Substitutions in a minibinder against a methyltransferase domain protein

The target was a methyltransferase type 11 domain-containing protein from Actinomycetes.

Target sequence: MTVPGPPREDVFADVAAAVLGPGPHSGADLLDVLAQMPAHPVDVVRAGDDLLPRLAHENGLEAALNAARLALRPGGLLVAAVPELDRLRRLRPTAPPPRVSGRGEARQVTVQLWDWAEDGSSYGLEVLQLARSAGRWELVRSVATRHQVLSKEQISEALTGAGFAAVQRLSPKEAGHPLPVWVAVAP

Starting binder sequence: GFEGKSKAELDELFREAKKKLRRKQGLDPDGDPNDDPDDDIDFSNPDQYNDFFDRHWEAVYDKKLGRR

The predicted pose of the binder on its target:
């Protein structure tokens, strides 16, 4: 049986094991580091999905990457999944097709709405989830976030500028992840 | 520790790590580590850029809907 793609946590662990050797490795999510610096340096700091573009939009990326570096032991890793959407700036897609999951009265519909800035440097993403309840469609979740558009060059420069000693990019295929995964070594 | 590793030693470490990861994913471990199919996407061709865009959507879906 072919297992569907691994959970994202397993991907980051596989990357850490490939670079640092087998575990266990102590770790922290970057959001938690930003809320409270760990009492002891960790082996791995993880950042996933849309976190770095959100921090960049809030002018907090440099501070966040510095915090990640300081939370890491020398030779520890920042492992970050990062969308690289700079090549979509001219097309500015606004709504992918709705996604329908489940069957019959258990169906759910997800709608994504993208709201690009006029210069294409950022976008808002609103995700709406509708569920079937008592024969009617009801909005059961609505989430909105804003993101800076980042290129691989911008990501590399941000990591290097934050003082990481080595910066490497894994393609989605190499990492087994929908997004590219960046690995940066703390000095 | 890190202080004891040269740039060349770190480059070799990452080269070996990429081989392990490529092997795990069923890719040629000795393939070009800089070959990224996303670099070749023709963004004037909807079939090609929709795949790229769908992968971004999948990542966002997991976060926004899963809250896991």
């Amino acid at each position: 049986m072919t297992v569907p793609g691994p959970p994202r946590e397993d991907v980051f662990a596989d990357v850490a094991a490939a670079v640092l050797g087998p575990g266990p490795h102590s770790g922290a999510d970057l959001l938690d580091v930003l809320a409270q610096m760990p009492a002891h340096p960790v082996d791995v700091v993880r950042a996933g999905d849309d976190l770095l573009p959100r921090l960049a939009h809030e002018n907090g990326l440099e501070a966040a990457l510095n915090a990640a570096r300081l939370a890491l032991r020398p030779g520890g890793l920042l492992v970050a999944a990062v969308p690289e959407l700079d090549r979509l700036r001219r097309l500015r897609p606004t709504a992918p097709p709705p996604r329908v999951s489940g069957r019959g009265e258990a169906r759910q519909v997800t709608v994504q709405l993208w709201d690009w800035a006029e210069d294409g440097s950022s976008y808002g993403l609103e995700v709406l989830q509708l569920a079937r309840s008592a024969g009617r469609w009801e909005l059961v979740r609505s989430v909105a976030t804003r993101h800076q558009v980042l290129s691989k060059e911008q990501i590399s420069e941000a990591l290097t500028g934050a003082g990481f000693a080595a910066v490497q990019r894994l393609s989605p295929k190499e990492a087994g992840h929908p997004l590219p995964v960046w690995v940066a070594v703390a000095p | 520790g890190f202080e004891g590793k040269s740039k060349a030693e770190l480059d070799e470490l990452f080269r070996e790590a990429k081989k392990k990861l490529r092997r795990k994913q069923g890719l040629d471990p000795d393939g070009d580590p800089n070959d990224d199919p996303d670099d070749d996407i023709d963004f004037s061709n909807p079939d090609q850029y929709n795949d790229f865009f769908d992968r971004h959507w999948e990542a966002v879906y997991d976060k926004k809907l899963g809250r896991r």

Every structure and effect described here came from a computed prediction of the complex, not from measurement.

The first mutant carried L65F in the binder's second helix, where Leu65 lay against target Val127 and Gln129. Predicted binding was about the same, so the starting design remained the template. Phe65 kept target Val127 and a backbone hydrogen bond to Arg141, while trading Gln129 for Ser142 and Val143, apparently an even exchange.

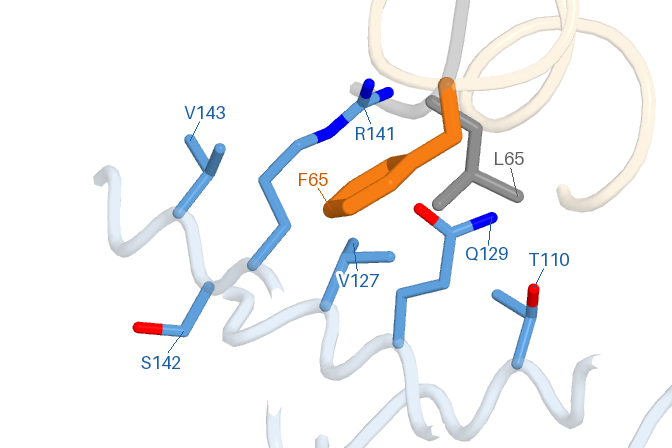
L65F near target Val127, Gln129, Arg141 and Val143, with the old side chain gray, the new one orange and target residues blue. The close-ups each come from a single predicted structure, whose polar contacts are dashed; some don't hold up in repeat predictions, and the text doesn't count them.

A59D and V60M changed neighbors in the same helix, where Ala59 touched target Leu179 and Val60 grazed target Leu125. The calculation was indifferent to the pair, which was not kept. Met60 reached target Asp50 and Leu125, and Asp59 took over binder Asp62's salt bridge to target Arg8. Repulsion from nearby target Asp49 may have offset any gain.

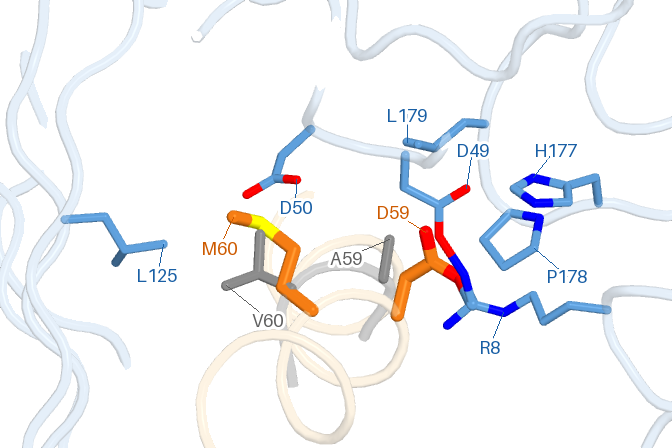
A59D and V60M with target Arg8, Asp49, Asp50, Leu125 and Leu179.

F2Y altered a loop residue resting on target Gly75 and Val185, and E58W a second-helix residue that hardly reached target Arg8. Predicted affinity stayed level, and the template stood. Tyr2 hydrogen-bonded to the backbone of target Val19 and exchanged Val185 for Leu20, while Trp58 met target Arg99. These contacts seemingly added little overall.

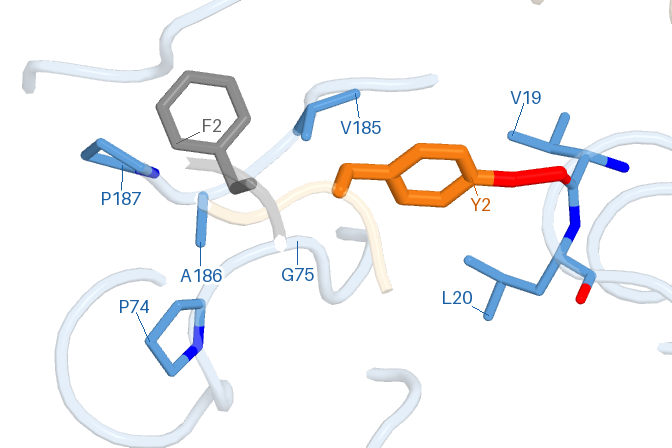
F2Y with target Val19, Leu20, Gly75 and Val185.

The next mutant combined L13Q, at a first-helix contact with target Val19, and L65Y, at the contact with target Val127 and Gln129. It was predicted to bind about as well as the template and was set aside. Gln13 hydrogen-bonded to the backbone of target Val19, perhaps compensating for lost packing, and Tyr65 shifted to target Val143 and Thr145.

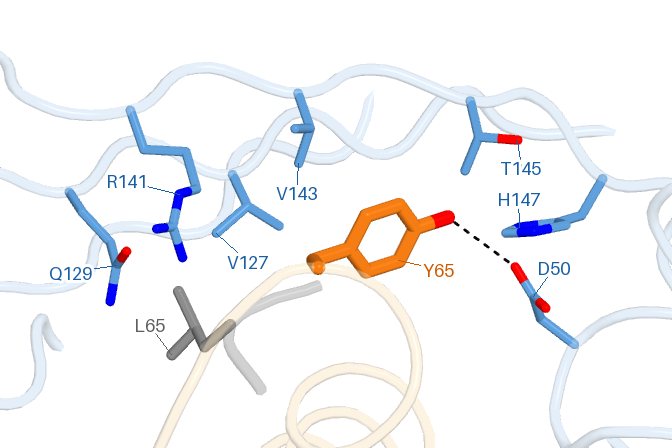
L65Y with target Val127, Gln129, Val143 and Thr145.

L13V and K20W replaced first-helix residues touching target Val19 and Ala18, respectively. The pair was predicted to be harmless but was not carried forward. The shorter Val13 only brushed target Val19, and Trp20 found no partner beyond target Ala18, suggesting that side-chain size mattered little at these positions.

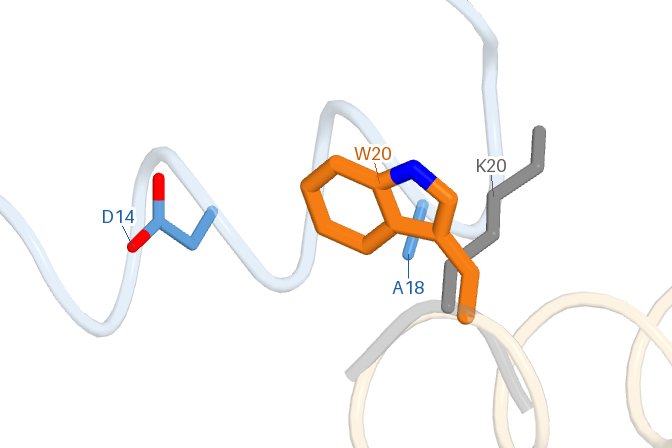
K20W with target Asp14 and Ala18.

E3D shortened a loop residue lying on target Pro74, while Q25K put a charge in the first helix beside target Gly176. The calculation showed no clear preference, so the template stayed. Lys25 formed a salt bridge with target Asp14, but Asp3 nearly left target Pro74 and binder Asp62 lost its bridge to target Arg8. The changes may have canceled.

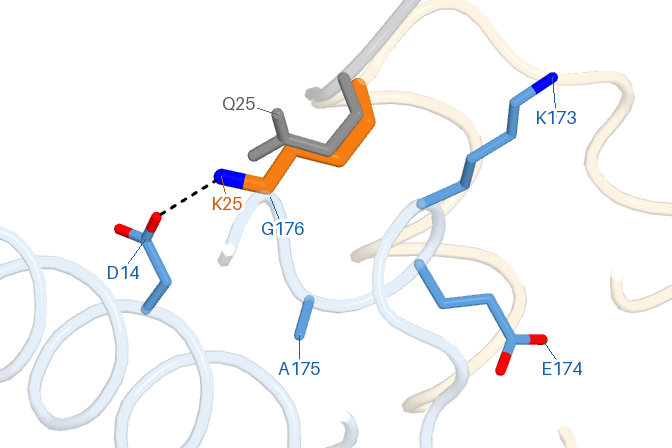
Q25K with target Asp14 and Gly176.

In the second helix, W57F was paired with K63H. Trp57 had rested on target Gln112, and Lys63 had made only glancing contact with target Asp49. Predicted binding hardly moved, and neither substitution was kept. Phe57 lay against target Arg99, Thr110 and Gln112, so a smaller ring seemed sufficient, while His63 had no lasting partner.

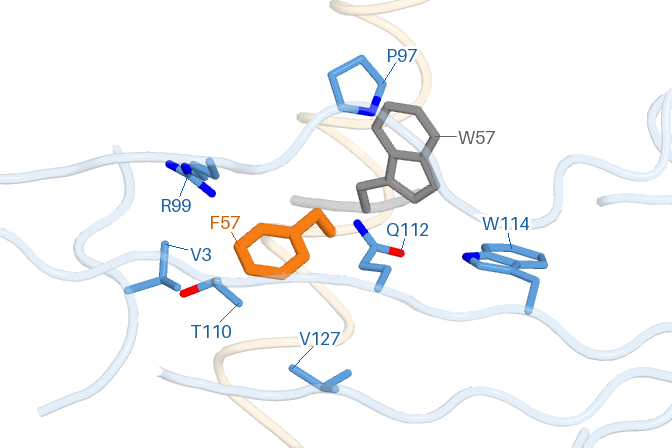
W57F with target Arg99, Thr110 and Gln112.

F53M and D62E also fell in the second helix, where Phe53 sat among target Leu88, Pro93, Pro96 and Trp114, and Asp62 formed a salt bridge with target Arg8. This mutant was predicted to bind better and became the template. Met53 retained only target Trp114, and Glu62 had no stable contact. Nearby, binder Ala59 gained a backbone hydrogen bond to target Arg8, and binder Val60 reached target Asp49. A flexible methionine may have let the helix settle differently, but the contacts did not clearly explain the gain, and neither substitution was tested alone.

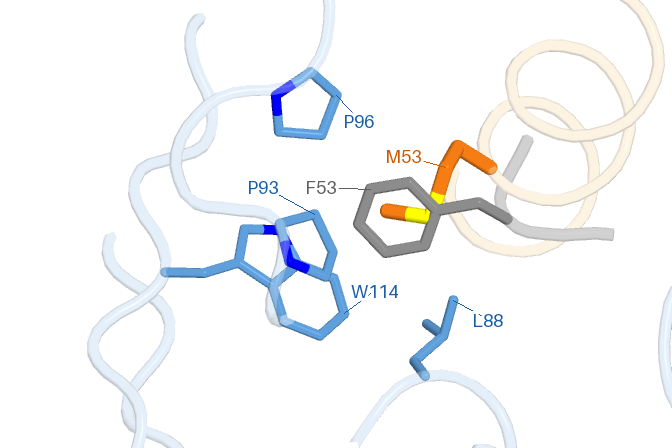
F53M with target Leu88, Pro93, Pro96 and Trp114.

W57Q removed a ring that, in the new template, covered target Arg99, Thr110, Gln112 and Val127. Predicted affinity was essentially unchanged, and tryptophan was retained. Gln57 still touched target Arg99 and added a hydrogen bond to Gln112. That bond may have made up for the reduced packing and for the lost salt bridge between binder Asp54 and target Arg99.

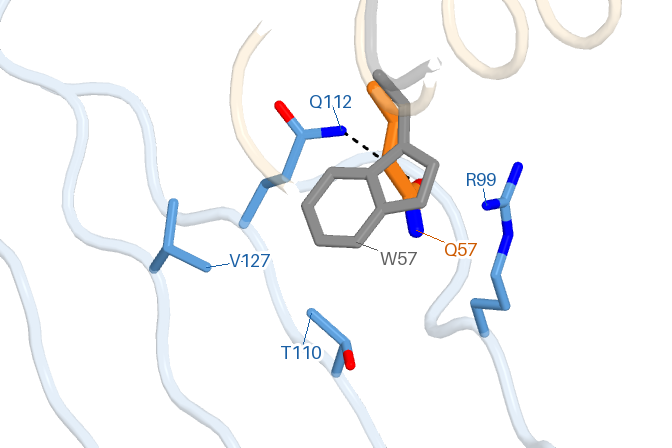
W57Q with target Arg99, Thr110, Gln112 and Val127.

A59R placed a long, positive side chain where alanine touched target Pro178 and Leu179 and made its backbone hydrogen bond to Arg8. The substitution was disfavored by the calculation and dropped. Arg59 gained a salt bridge to target Asp49 and a hydrogen bond to His177, but lost the backbone bond and the Leu179 contact. Those losses, with repulsion from target Arg8, probably outweighed the gains.

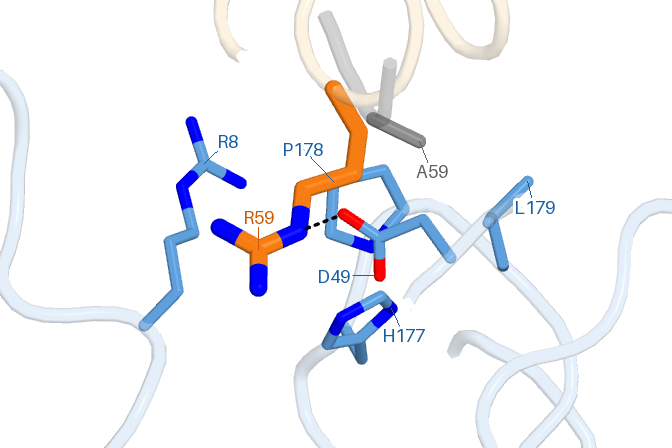
A59R with target Arg8, Asp49, His177, Pro178 and Leu179.

In the loop between the binder's helices, D36T replaced an aspartate that formed a salt bridge with target Arg169 and touched Ser171. Predicted binding was weaker, so Asp36 stayed. Thr36 lay against target Lys173, which binder Pro37 no longer touched. Binder Asp38 picked up the bridge to target Arg169, but the rearranged loop apparently fitted less well.

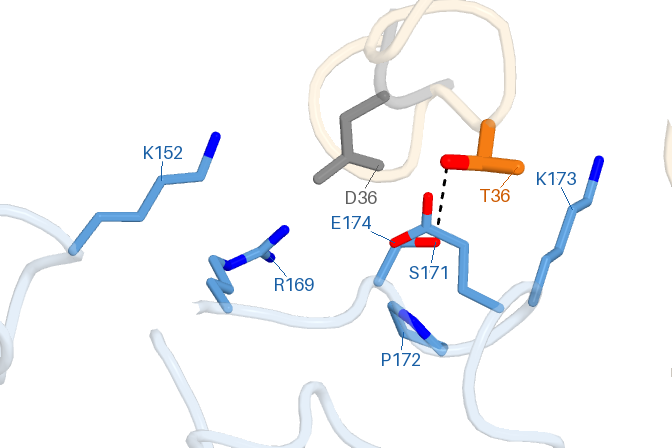
D36T with target Arg169, Ser171 and Lys173.

P37Q changed the adjacent loop residue, a proline resting on target Lys173. It was predicted to be harmful and was discarded. Gln37 found no consistent partner, while binder Asp36 lost its bridge to target Arg169 and approached the like-charged Glu174. The rigid proline had probably helped to hold the loop's charges in place.

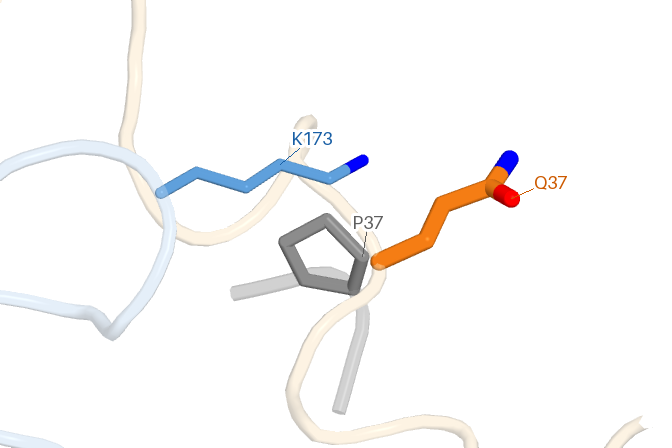
P37Q with target Lys173.

Y61V shrank a second-helix tyrosine that had touched target Thr110 and Gln112 in the starting design but had no stable contact in the template. Predicted affinity was higher, and this mutant became the template. Val61 nestled against target Gln112 and Val127, while binder Tyr49 and Met53 gained contact with target Leu88. The compact nonpolar side chain likely let the helix seat more closely.

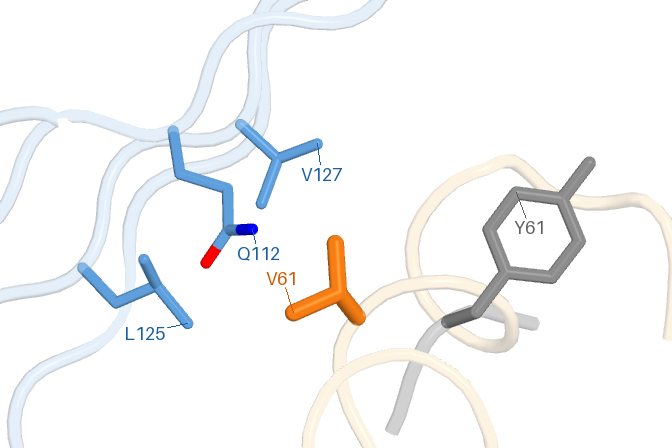
Y61V with target Gln112, Leu125 and Val127.

L27K and K64R were made together. In the loop, Leu27 lay on target Lys173 and Glu174. In the second helix, Lys64 formed a salt bridge with target Asp50, touched Val143 and hydrogen-bonded to Thr145. The mutant was predicted to bind worse and was not kept. Lys27 exchanged its packing for a hydrogen bond to the backbone of target Lys173, and Arg64 kept the salt bridge but lost target Thr145. Either loss could have been responsible.

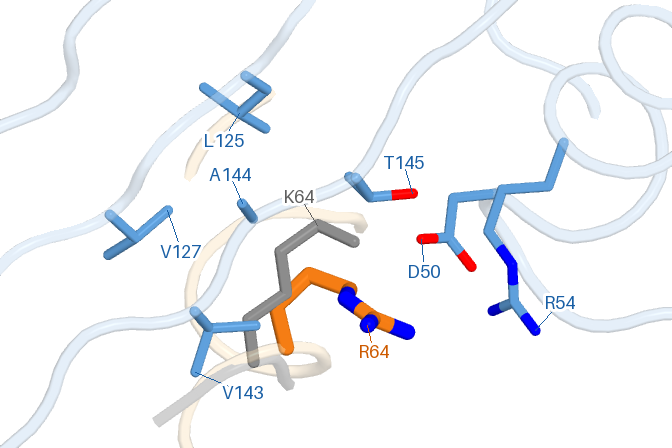
K64R with target Asp50, Arg54, Val143 and Thr145.

R22Q changed the first-helix residue salt-bridged to target Glu174, and W57R the ring lying on target Arg99, Thr110 and Gln112. Predicted affinity was lower, leaving the template in place. Gln22 scarcely reached target Glu174, and Arg57 touched only the like-charged target Arg99. The lost attraction and the new repulsion were both plausible causes, and this mutant could not separate them.

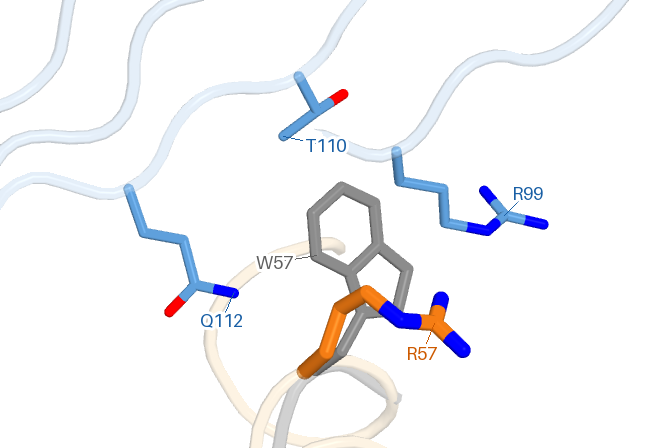
W57R with target Arg99, Thr110 and Gln112.

L65T put a small polar residue where leucine now touched target Thr110, Val127 and Gln129. The substitution was neutral in the calculation and was not adopted. Thr65 only skimmed that surface, while binder Gly66 gained a backbone hydrogen bond to target Gln129. As with phenylalanine and tyrosine, the result suggested a permissive position.

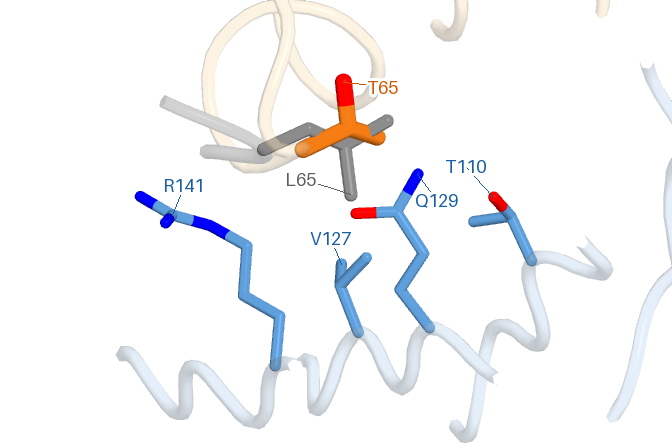
L65T with target Thr110, Val127, Gln129 and Arg141.

K18N shortened a first-helix lysine that touched target Leu170 and hydrogen-bonded to Gln168 and the backbone of Arg169. Predicted binding was little altered, and the template was retained. Asn18 made only marginal contact with target Gln168, Leu170 and Glu174, so the lysine's hydrogen bonds had apparently contributed little on balance.

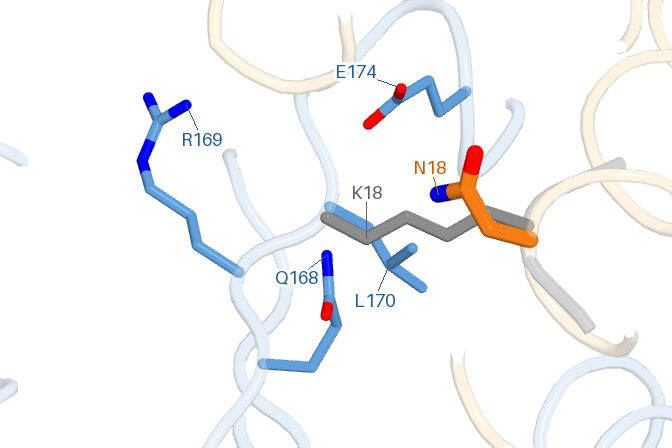
K18N with target Gln168, Arg169, Leu170 and Glu174.

K18H changed the same lysine, this time alongside F2L, at a loop phenylalanine that had no persistent target contact in the template. The pair was favored by the calculation and was kept. Leu2 settled onto target Leu20, Gly75 and Val185, while His18 hydrogen-bonded to target Gln168 and Glu174 and stayed against Leu170. Restored nonpolar packing, the new bond to target Glu174, or both may have helped.

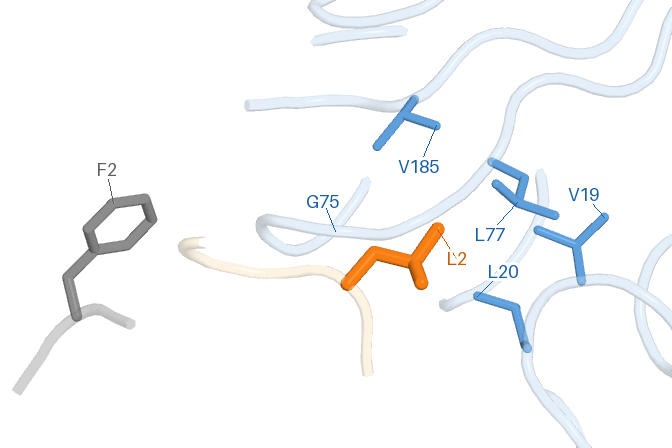
F2L, with the old binder laid onto the new pose, near target Leu20, Gly75 and Val185.

That mutant was the best design overall. It carried F2L, K18H, F53M, Y61V and D62E, had a confidently modelled interface, and was predicted to bind far better than the start.

Final binder sequence: GLEGKSKAELDELFREAHKKLRRKQGLDPDGDPNDDPDDDIDFSNPDQYNDFMDRHWEAVVEKKLGRR

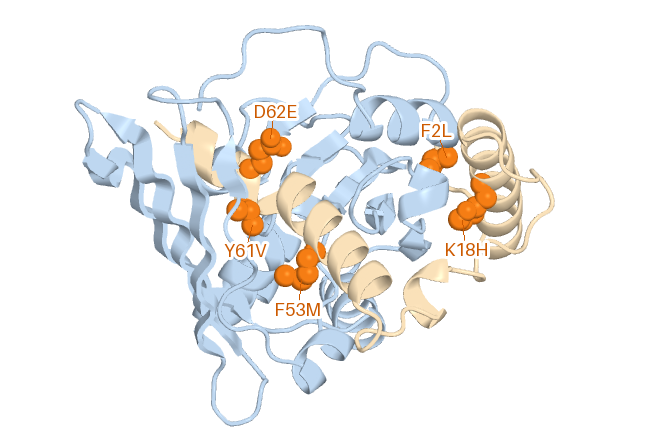
The final complex, with the target pale blue, the binder pale orange and side chains that differ from the start as orange spheres.

Overall, the predictions favored two helices with well-fitting nonpolar contacts, joined by an acidic loop. In and before the first helix, binder Leu2, Phe14, Ala17 and Leu21 covered the target surface around Ala18, Val19, Leu170 and Val185, while binder His18 and Arg22 supplied polar partners for target Glu174. In the loop, single substitutions supported keeping the acidic Asp36 beside target Arg169, with the rigid Pro37 next to it.

Along the second helix, the predictions favored a compact valine at position 61 against target Gln112 and Val127, the only gain traced to a single substitution. Met53 against target Leu88 and Trp114 was favored together with Glu62, just as Leu2 was with His18. The case for keeping binder Arg22, the nonpolar Leu27 and Lys64, which faced target Asp50, also rested on paired changes. Binder positions 13, 20 and 65 tolerated the residues tried, and position 57 accepted an aromatic ring or glutamine. The calculation disfavored mutants that disturbed the loop or placed arginine at binder position 59 or 57, beside target Arg8 or Arg99, and added bulk or a new salt bridge was no guarantee of stronger predicted binding.